Engineer: What is the target, and where does the binder sit on it?

Analyst: It is muconolactone Delta-isomerase from Actinomycetes. The site is one helix and the loop leading into it. Every structure and binding effect we discuss is a computed prediction, with no measurement behind it.

Engineer: The target sequence, possibly one domain of the protein, is MDFLVEIAVALPAGMPVAERAALLERERQRGSELRAAGTLERIWRLPGRLANVGIWTTPDAEALHAALTSLPVWPHAEITVTVLARHPLEGALDGEDRAAG

The starting design, a 65-residue minibinder, is SEEELRRIIEDFLRLVREIIREYRRAARSGEGESEEARLEILFAALRYAIRQFLEDLEEYRRENA

Structure prediction before any mutation:
Amino acid sequence: MDFLVEIAVALPAGMPVAERAALLERERQRGSELRAAGTLERIWRLPGRLANVGIWTTPDAEALHAALTSLPVWPHAEITVTVLARHPLEGALDGEDRAAG
Amino acid sequence: SEEELRRIIEDFLRLVREIIREYRRAARSGEGESEEARLEILFAALRYAIRQFLEDLEEYRRENA
Repeated sequence: MDFLVEIAVALPAGMPVAERAALLERERQRGSELRAAGTLERIWRLPGRLANVGIWTTPDAEALHAALTSLPVWPHAEITVTVLARHPLEGALDGEDRAAG
Repeated sequence: SEEELRRIIEDFLRLVREIIREYRRAARSGEGESEEARLEILFAALRYAIRQFLEDLEEYRRENA
């Protein structure tokens, strides 16, 4: 299943600089793991904020939730999820016969 | 161009100094965390600063080639 996920992070204003930097480094590392696993297919920076939007692919909503809660920034994140379904134009645009598979 | 490069270097040095200052303050206090945990924070934070610096330098090189 594919999901459109927006994540906005609001870190505490008084968070020490080193702790903030360390958290963001762990977030980058976890994001890289999720990309390598194919769970996080694509990701974009939302300009002007500590925020992103991405396409996530997991078997179901439970797997998506587990992946999202594994993010180091989870305690500080506001997350919006939109479930995506396959659009008929994705297949119909080819118009080609498919081999039995 | 030279002014932009100077700013990139100064921002990096400022961030590193702040990270080290916070580590030293936490080590003196001894409160809340083990030395190993403090070092993990220090190393992760420094790694973050270095990545940011290298990314800024790469962008500078592309824009001022």

How do they meet?

Analyst: On the binder's first helix, E18 touches target V17, and I19 touches target A18. Binder E22 lies against target P16, V17 and A18, hydrogen-bonding to the backbone of the latter two. From the binder's second helix, I41, A44, A45 and Y48 cover target A18, A21, A22, L24 and E25. Binder R47 also touches target E25, while R51 forms a salt bridge with it and lies against the like-charged target R28. Each round is compared with the parent sequence, the best design so far.

Engineer: What does I50T do in the first round?

Analyst: The modelled interaction stays about the same. Binder position 50, on the second helix, has no steady target contact as either isoleucine or threonine, which may explain the indifference. The parent sequence stays.

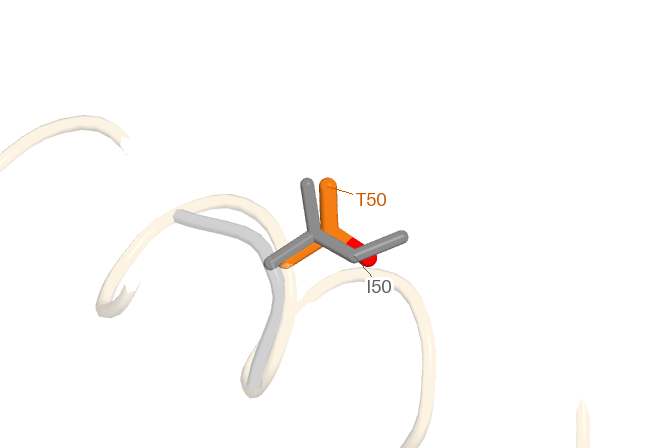
Binder substitution I50T, with the old side chain gray and the new one orange; target residues, blue in these close-ups, are too distant to appear here. Here and below, any dashes link polar atoms that lie close in one sampled model; the text goes by what most predictions agree on, which may be fewer bonds.

Engineer: And R25E?

Analyst: It is predicted to stabilize the complex, and joins the parent sequence. Neither side chain at this first-helix position keeps a target contact, so contacts don't explain the gain. Reversing the charge might improve the binder's own electrostatic balance, but that is conjecture.

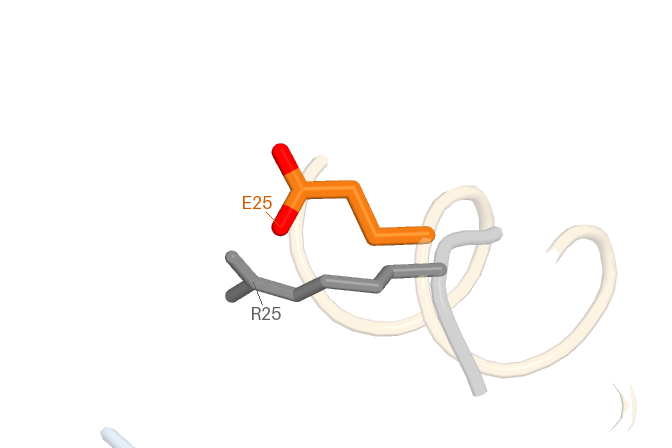
Binder substitution R25E, with no target residue near enough to draw.

Engineer: What about R17S+E18Q?

Analyst: The modelled interaction gets stronger, and both substitutions carry forward. Binder position 17 stays clear of the target, while Q18 touches target V17 as E18 did. A neutral amide may suit that nonpolar neighbour better than a carboxylate, though the credit can't be divided between the substitutions.

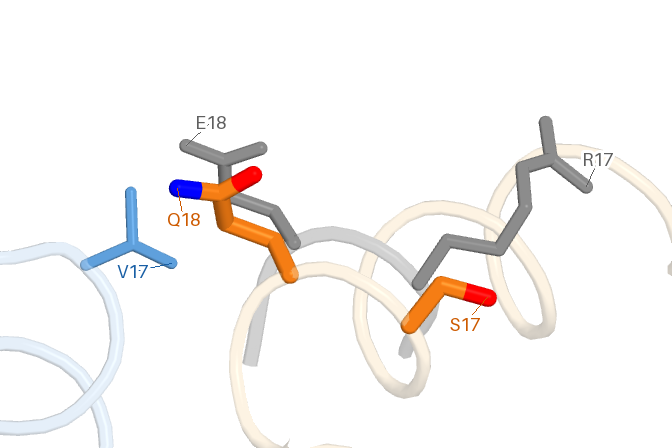
Binder substitutions R17S+E18Q, with target V17.

Engineer: How does A45G fare?

Analyst: Predicted stability is essentially unchanged, so the parent sequence keeps its alanine. Binder A45 nestles against target A18, A21 and A22, which glycine only grazes. Its methyl group apparently contributes little.

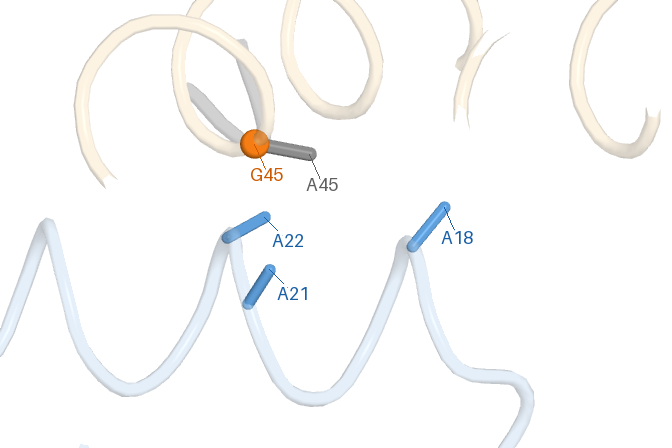
Binder substitution A45G, with target A18, A21 and A22.

Engineer: And next door, A44G?

Analyst: The modelled interaction holds level, and the substitution is not kept. Binder A44 rests against target A22, whereas glycine only brushes A21, A22 and E25. This methyl group also seems dispensable.

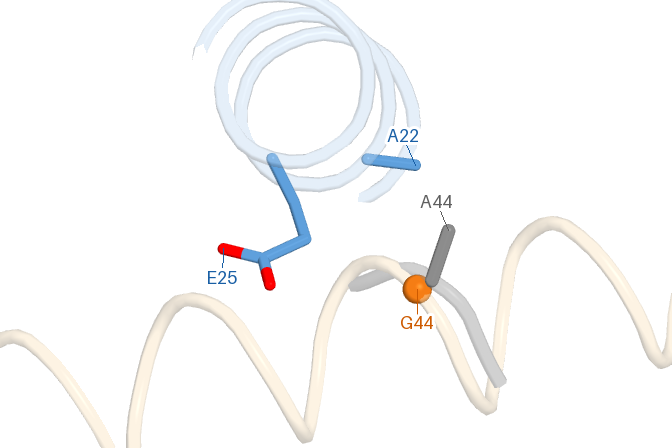
Binder substitution A44G, with target A22 and E25.

Engineer: What happens with A45Q+R47M+R51H?

Analyst: The set is predicted to destabilize the complex severely and is dropped. No reliable binding arrangement emerges, so the new contacts are unknown. Glutamine may crowd the target alanines facing binder position 45, and the binder also gives up both arginines beside target E25. Either could contribute.

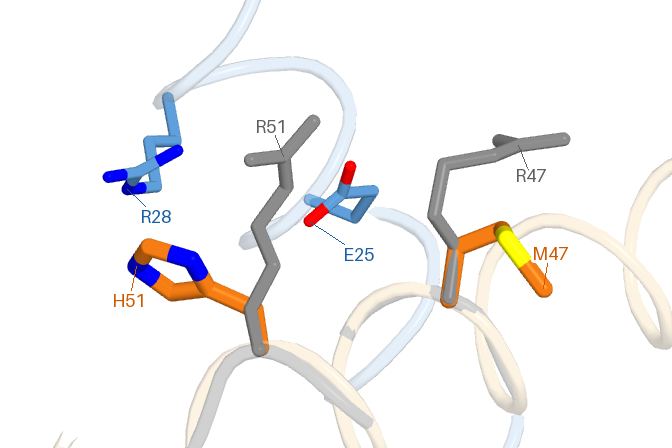
Binder substitutions R47M and R51H, overlaid on the parent sequence's pose, with target E25 and R28.

Engineer: Then I19R+A45K+Y48F?

Analyst: The modelled interaction gets far weaker, and the parent sequence stands. The binder can't be placed with confidence. Long, charged side chains replace binder I19 and A45, which both touch target A18, and burying charge there would plausibly be costly. Binder Y48 loses only its hydroxyl, but that effect can't be separated out.

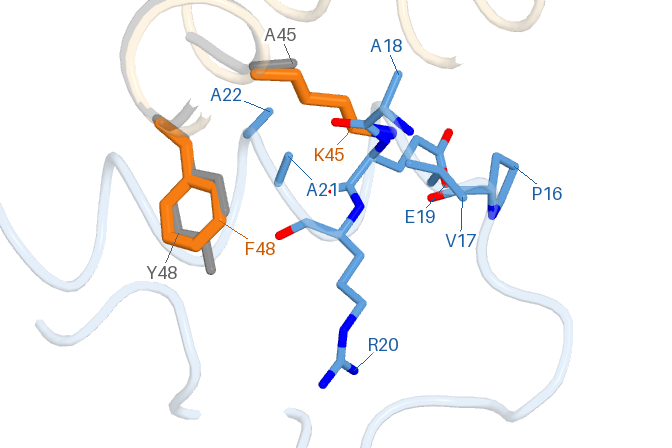
Binder substitutions A45K and Y48F, overlaid on the parent sequence's pose, with target P16 through A22.

Engineer: What comes of E22S+R47L?

Analyst: This pair is predicted to destabilize the complex and is left behind. Binder S22 keeps the hydrogen bonds to the backbone of target V17 and A18 but no longer reaches P16. Binder L47 still touches target E25, without a positive charge, and binder I19 gains contact with target A21. The shorter reach or the lost charge might account for the decline.

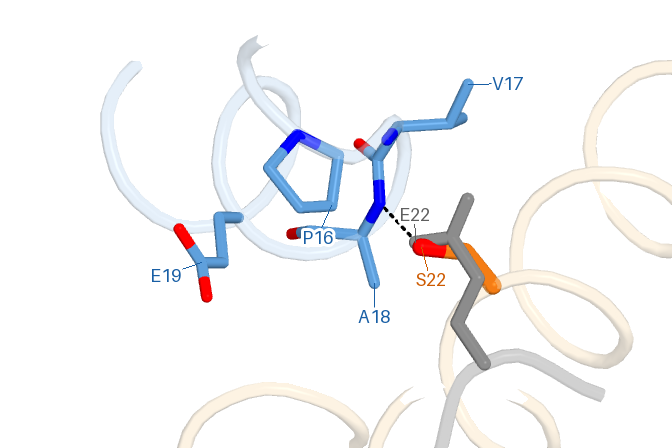
Binder substitution E22S, with target P16, V17, A18 and E19.

Engineer: And A45G+R51F?

Analyst: There is no appreciable change in the modelled interaction, so neither is adopted. Binder G45 again just skims the target alanines. Binder F51 gives up the salt bridge to target E25 but still lies against R28, now without charge repulsion. That loss and that relief may roughly cancel.

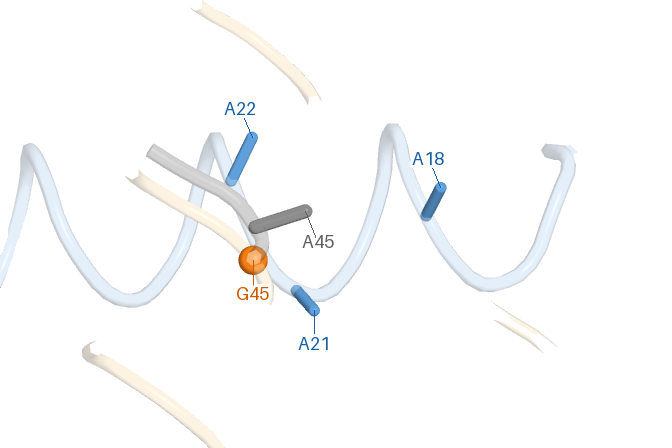
Binder substitution A45G, with target A18, A21 and A22.

Engineer: How about E22R+E55D?

Analyst: A large destabilization is predicted, and the pair is discarded. Binder R22 gains a salt bridge to target E19 and still touches P16 and A18, but loses the contact with V17 and the backbone hydrogen bonds. Binder D55 loses a faint contact with target R28. Backbone NH groups at the start of a helix welcome an acceptor, which glutamate offers and arginine's side chain does not. That is the likelier cause, though it isn't isolated.

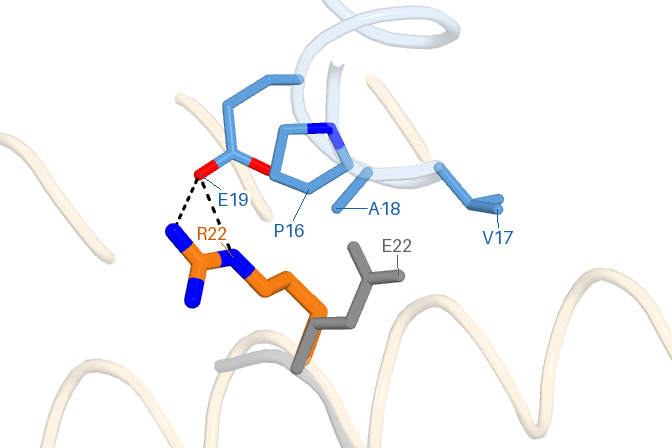
Binder substitution E22R, with target P16, V17, A18 and E19.

Engineer: Where does I41V+Y48H+R51G land?

Analyst: The modelled interaction gets weaker, so the parent sequence is retained. Binder V41 still meets target A18. Binder H48 holds target A21 and L24 but loses E25, and G51 lets go of both E25 and R28. All the new side chains are smaller, so thinner coverage of the target helix is a reasonable explanation.

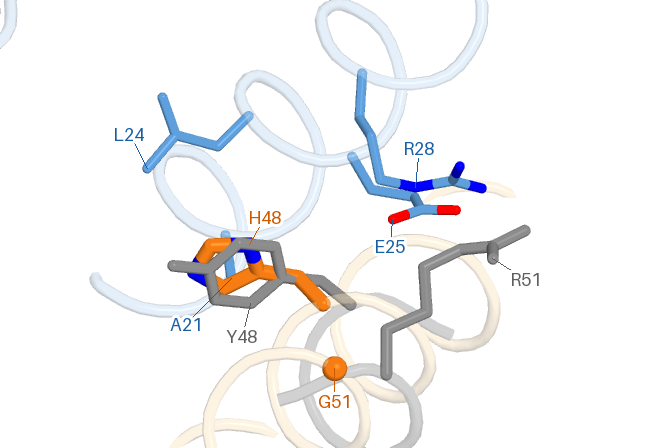
Binder substitutions Y48H and R51G, with target A21, L24, E25 and R28.

Engineer: What does R47F+Y48D+E55D do?

Analyst: It is predicted to destabilize the complex greatly and goes no further. There is no dependable pose to inspect. Aspartate at binder position 48 would replace a broad ring over target A21 and L24 with a negative charge near E25, just as R47's positive charge disappears. That looks unfavorable for both packing and electrostatics.

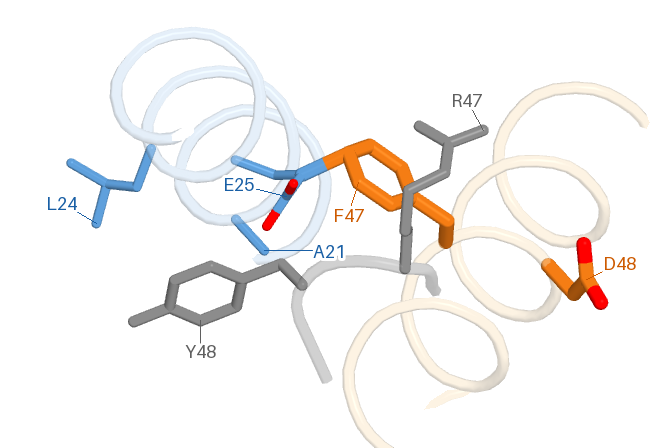
Binder substitutions R47F and Y48D, with target A21, L24 and E25.

Engineer: And E22V+A45L+R51Q?

Analyst: The modelled interaction gets much weaker, and none of these is kept. The binder's placement becomes uncertain, so any reason is inferred. Valine's side chain can't make binder E22's hydrogen bonds, leucine may be too bulky for position 45, and glutamine can't form R51's salt bridge.

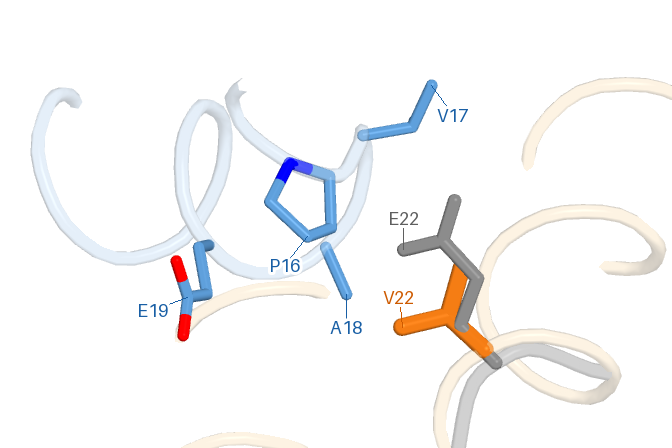
Binder substitution E22V, overlaid on the parent sequence's pose, with target P16, V17, A18 and E19.

Engineer: What about S1G+A44L+L54R?

Analyst: Together they are predicted to stabilize the complex, and all enter the parent sequence. Binder L44 extends beyond alanine's contact with target A22 to reach E25 and R26, while binder A45 loses touch with A22. Leucine can lie along the nonpolar stems of those charged residues, which may help. Binder position 1, in a loop, and position 54, on the second helix, make no steady target contact before or after, but indirect effects remain possible.

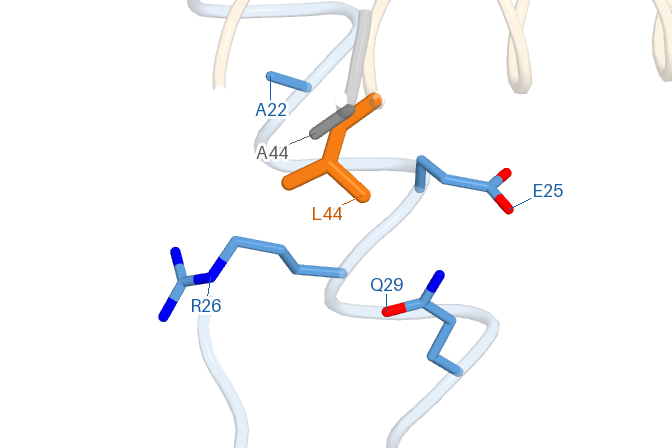
Binder substitution A44L, with target A22, E25, R26 and Q29.

Engineer: How does E22V+Y48D turn out?

Analyst: The modelled interaction gets drastically weaker, and the parent sequence is unchanged. No trustworthy pose remains. The pair removes both binder E22's hydrogen bonds at the start of the target helix and Y48's ring farther along, so the binder plausibly loses its hold in both places.

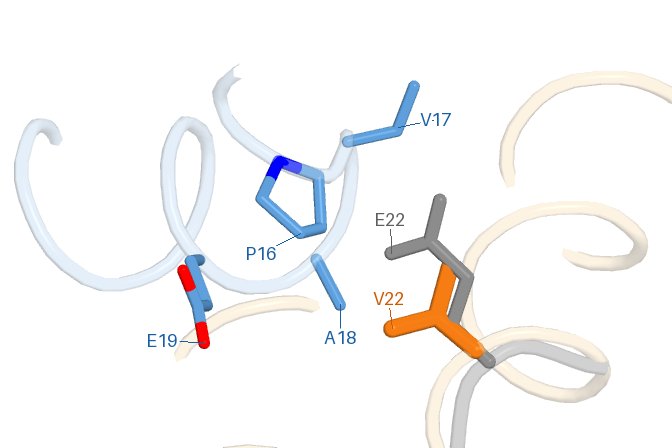
Binder substitution E22V, overlaid on the parent sequence's pose, with target P16, V17, A18 and E19.

Engineer: And I19F+R47K+R51H?

Analyst: Predicted stability hardly moves, and the set is not carried forward. Binder F19 spreads from target A18 to V17 and A21, while binder E22 loses its packing against A18. Binder K47 touches target E25 but lacks the salt bridge R47 makes in the current parent sequence. Binder H51 trades its own bridge for a hydrogen bond to target R28. Gains and losses may balance. Since R51H is tolerated here, it is unlikely to explain the A45Q+R47M+R51H result alone.

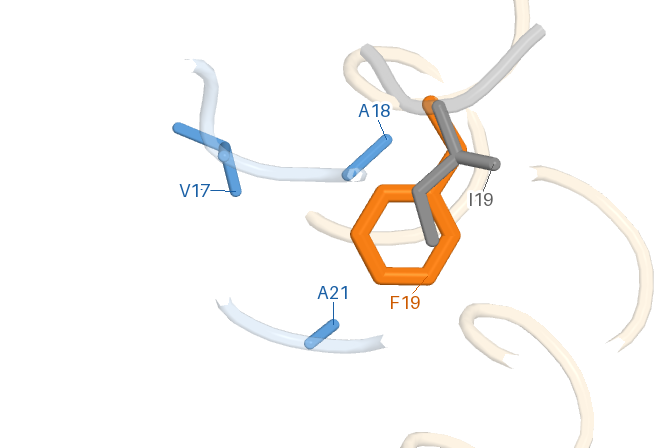
Binder substitution I19F, with target V17, A18 and A21.

Engineer: What is the result of R47V+Y48K+R51S?

Analyst: Severe destabilization is predicted, so these are set aside. The binder finds no convincing position. It gives up both arginine salt bridges to target E25, along with the ring covering A21 and L24. Lysine offers a positive charge, but presumably can't replace that combined surface.

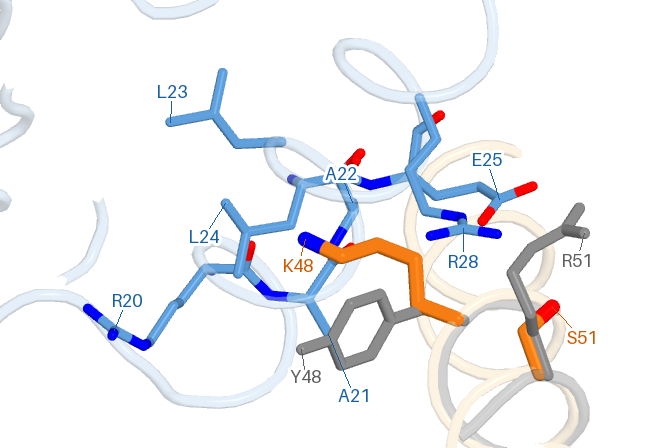
Binder substitutions Y48K and R51S, overlaid on the parent sequence's pose, with target R20 through E25 and R28.

Engineer: And L44G+R51F?

Analyst: The modelled interaction is about as strong as before, and the parent sequence stays. Binder G44 loses target R26 and only brushes A21, A22 and E25, while binder A45 regains A22. Binder F51 again keeps contact with target R28 without the bridge to E25, and binder E33, in a loop, no longer sits near the like-charged target E19. Either these changes compensate, or L44 matters less than its contacts suggest.

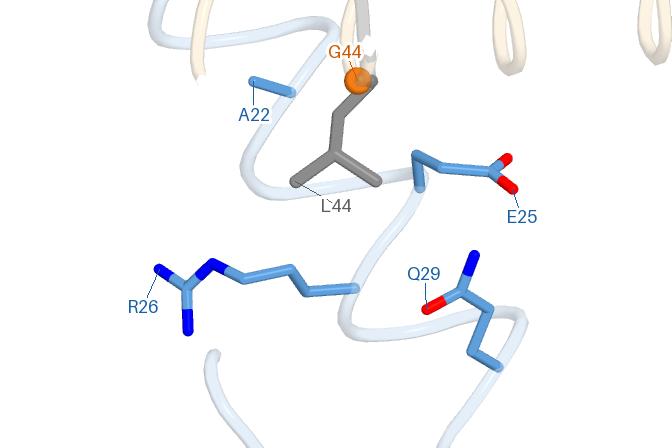
Binder substitution L44G, with target A22, E25, R26 and Q29.

Engineer: Which design is best overall?

Analyst: The one carrying S1G+R17S+E18Q+R25E+A44L+L54R. Its modelled interaction is far stronger than the starting design's, and its interface is predicted with confidence. Its sequence is GEEELRRIIEDFLRLVSQIIREYREAARSGEGESEEARLEILFLALRYAIRQFREDLEEYRRENA

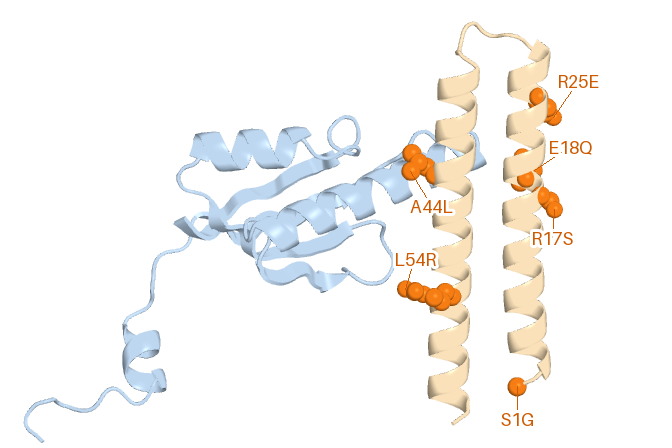
The whole final complex, with the target pale blue, the binder pale orange and side chains that differ from the start shown as orange spheres.

Engineer: So what does this target want from a binder?

Analyst: The predictions favor glutamate at binder position 22, hydrogen-bonding to the backbone of target V17 and A18 while reaching P16, and tyrosine at 48, covering target A21, L24 and E25. Every variant replacing either fares worse, though always with other substitutions present. They also favor a small residue at 45, alanine or glycine, and nonpolar side chains at 19 and 41 around target A18.

Near target E25, they favor a positive charge at binder position 47, with the same caveat about accompanying substitutions. Position 51 is more flexible, accepting arginine, phenylalanine or histidine against target R28. Glutamine at 18 and leucine at 44 belong to improving sets, without individual proof, and positions away from the interface can matter, as R25E shows.

The predictions argue against bulk at binder position 45, charge at 19 or 48, and side chains at 22 that can't accept a hydrogen bond. A new salt bridge is no guarantee of stronger predicted binding if the close fit along the target helix is lost.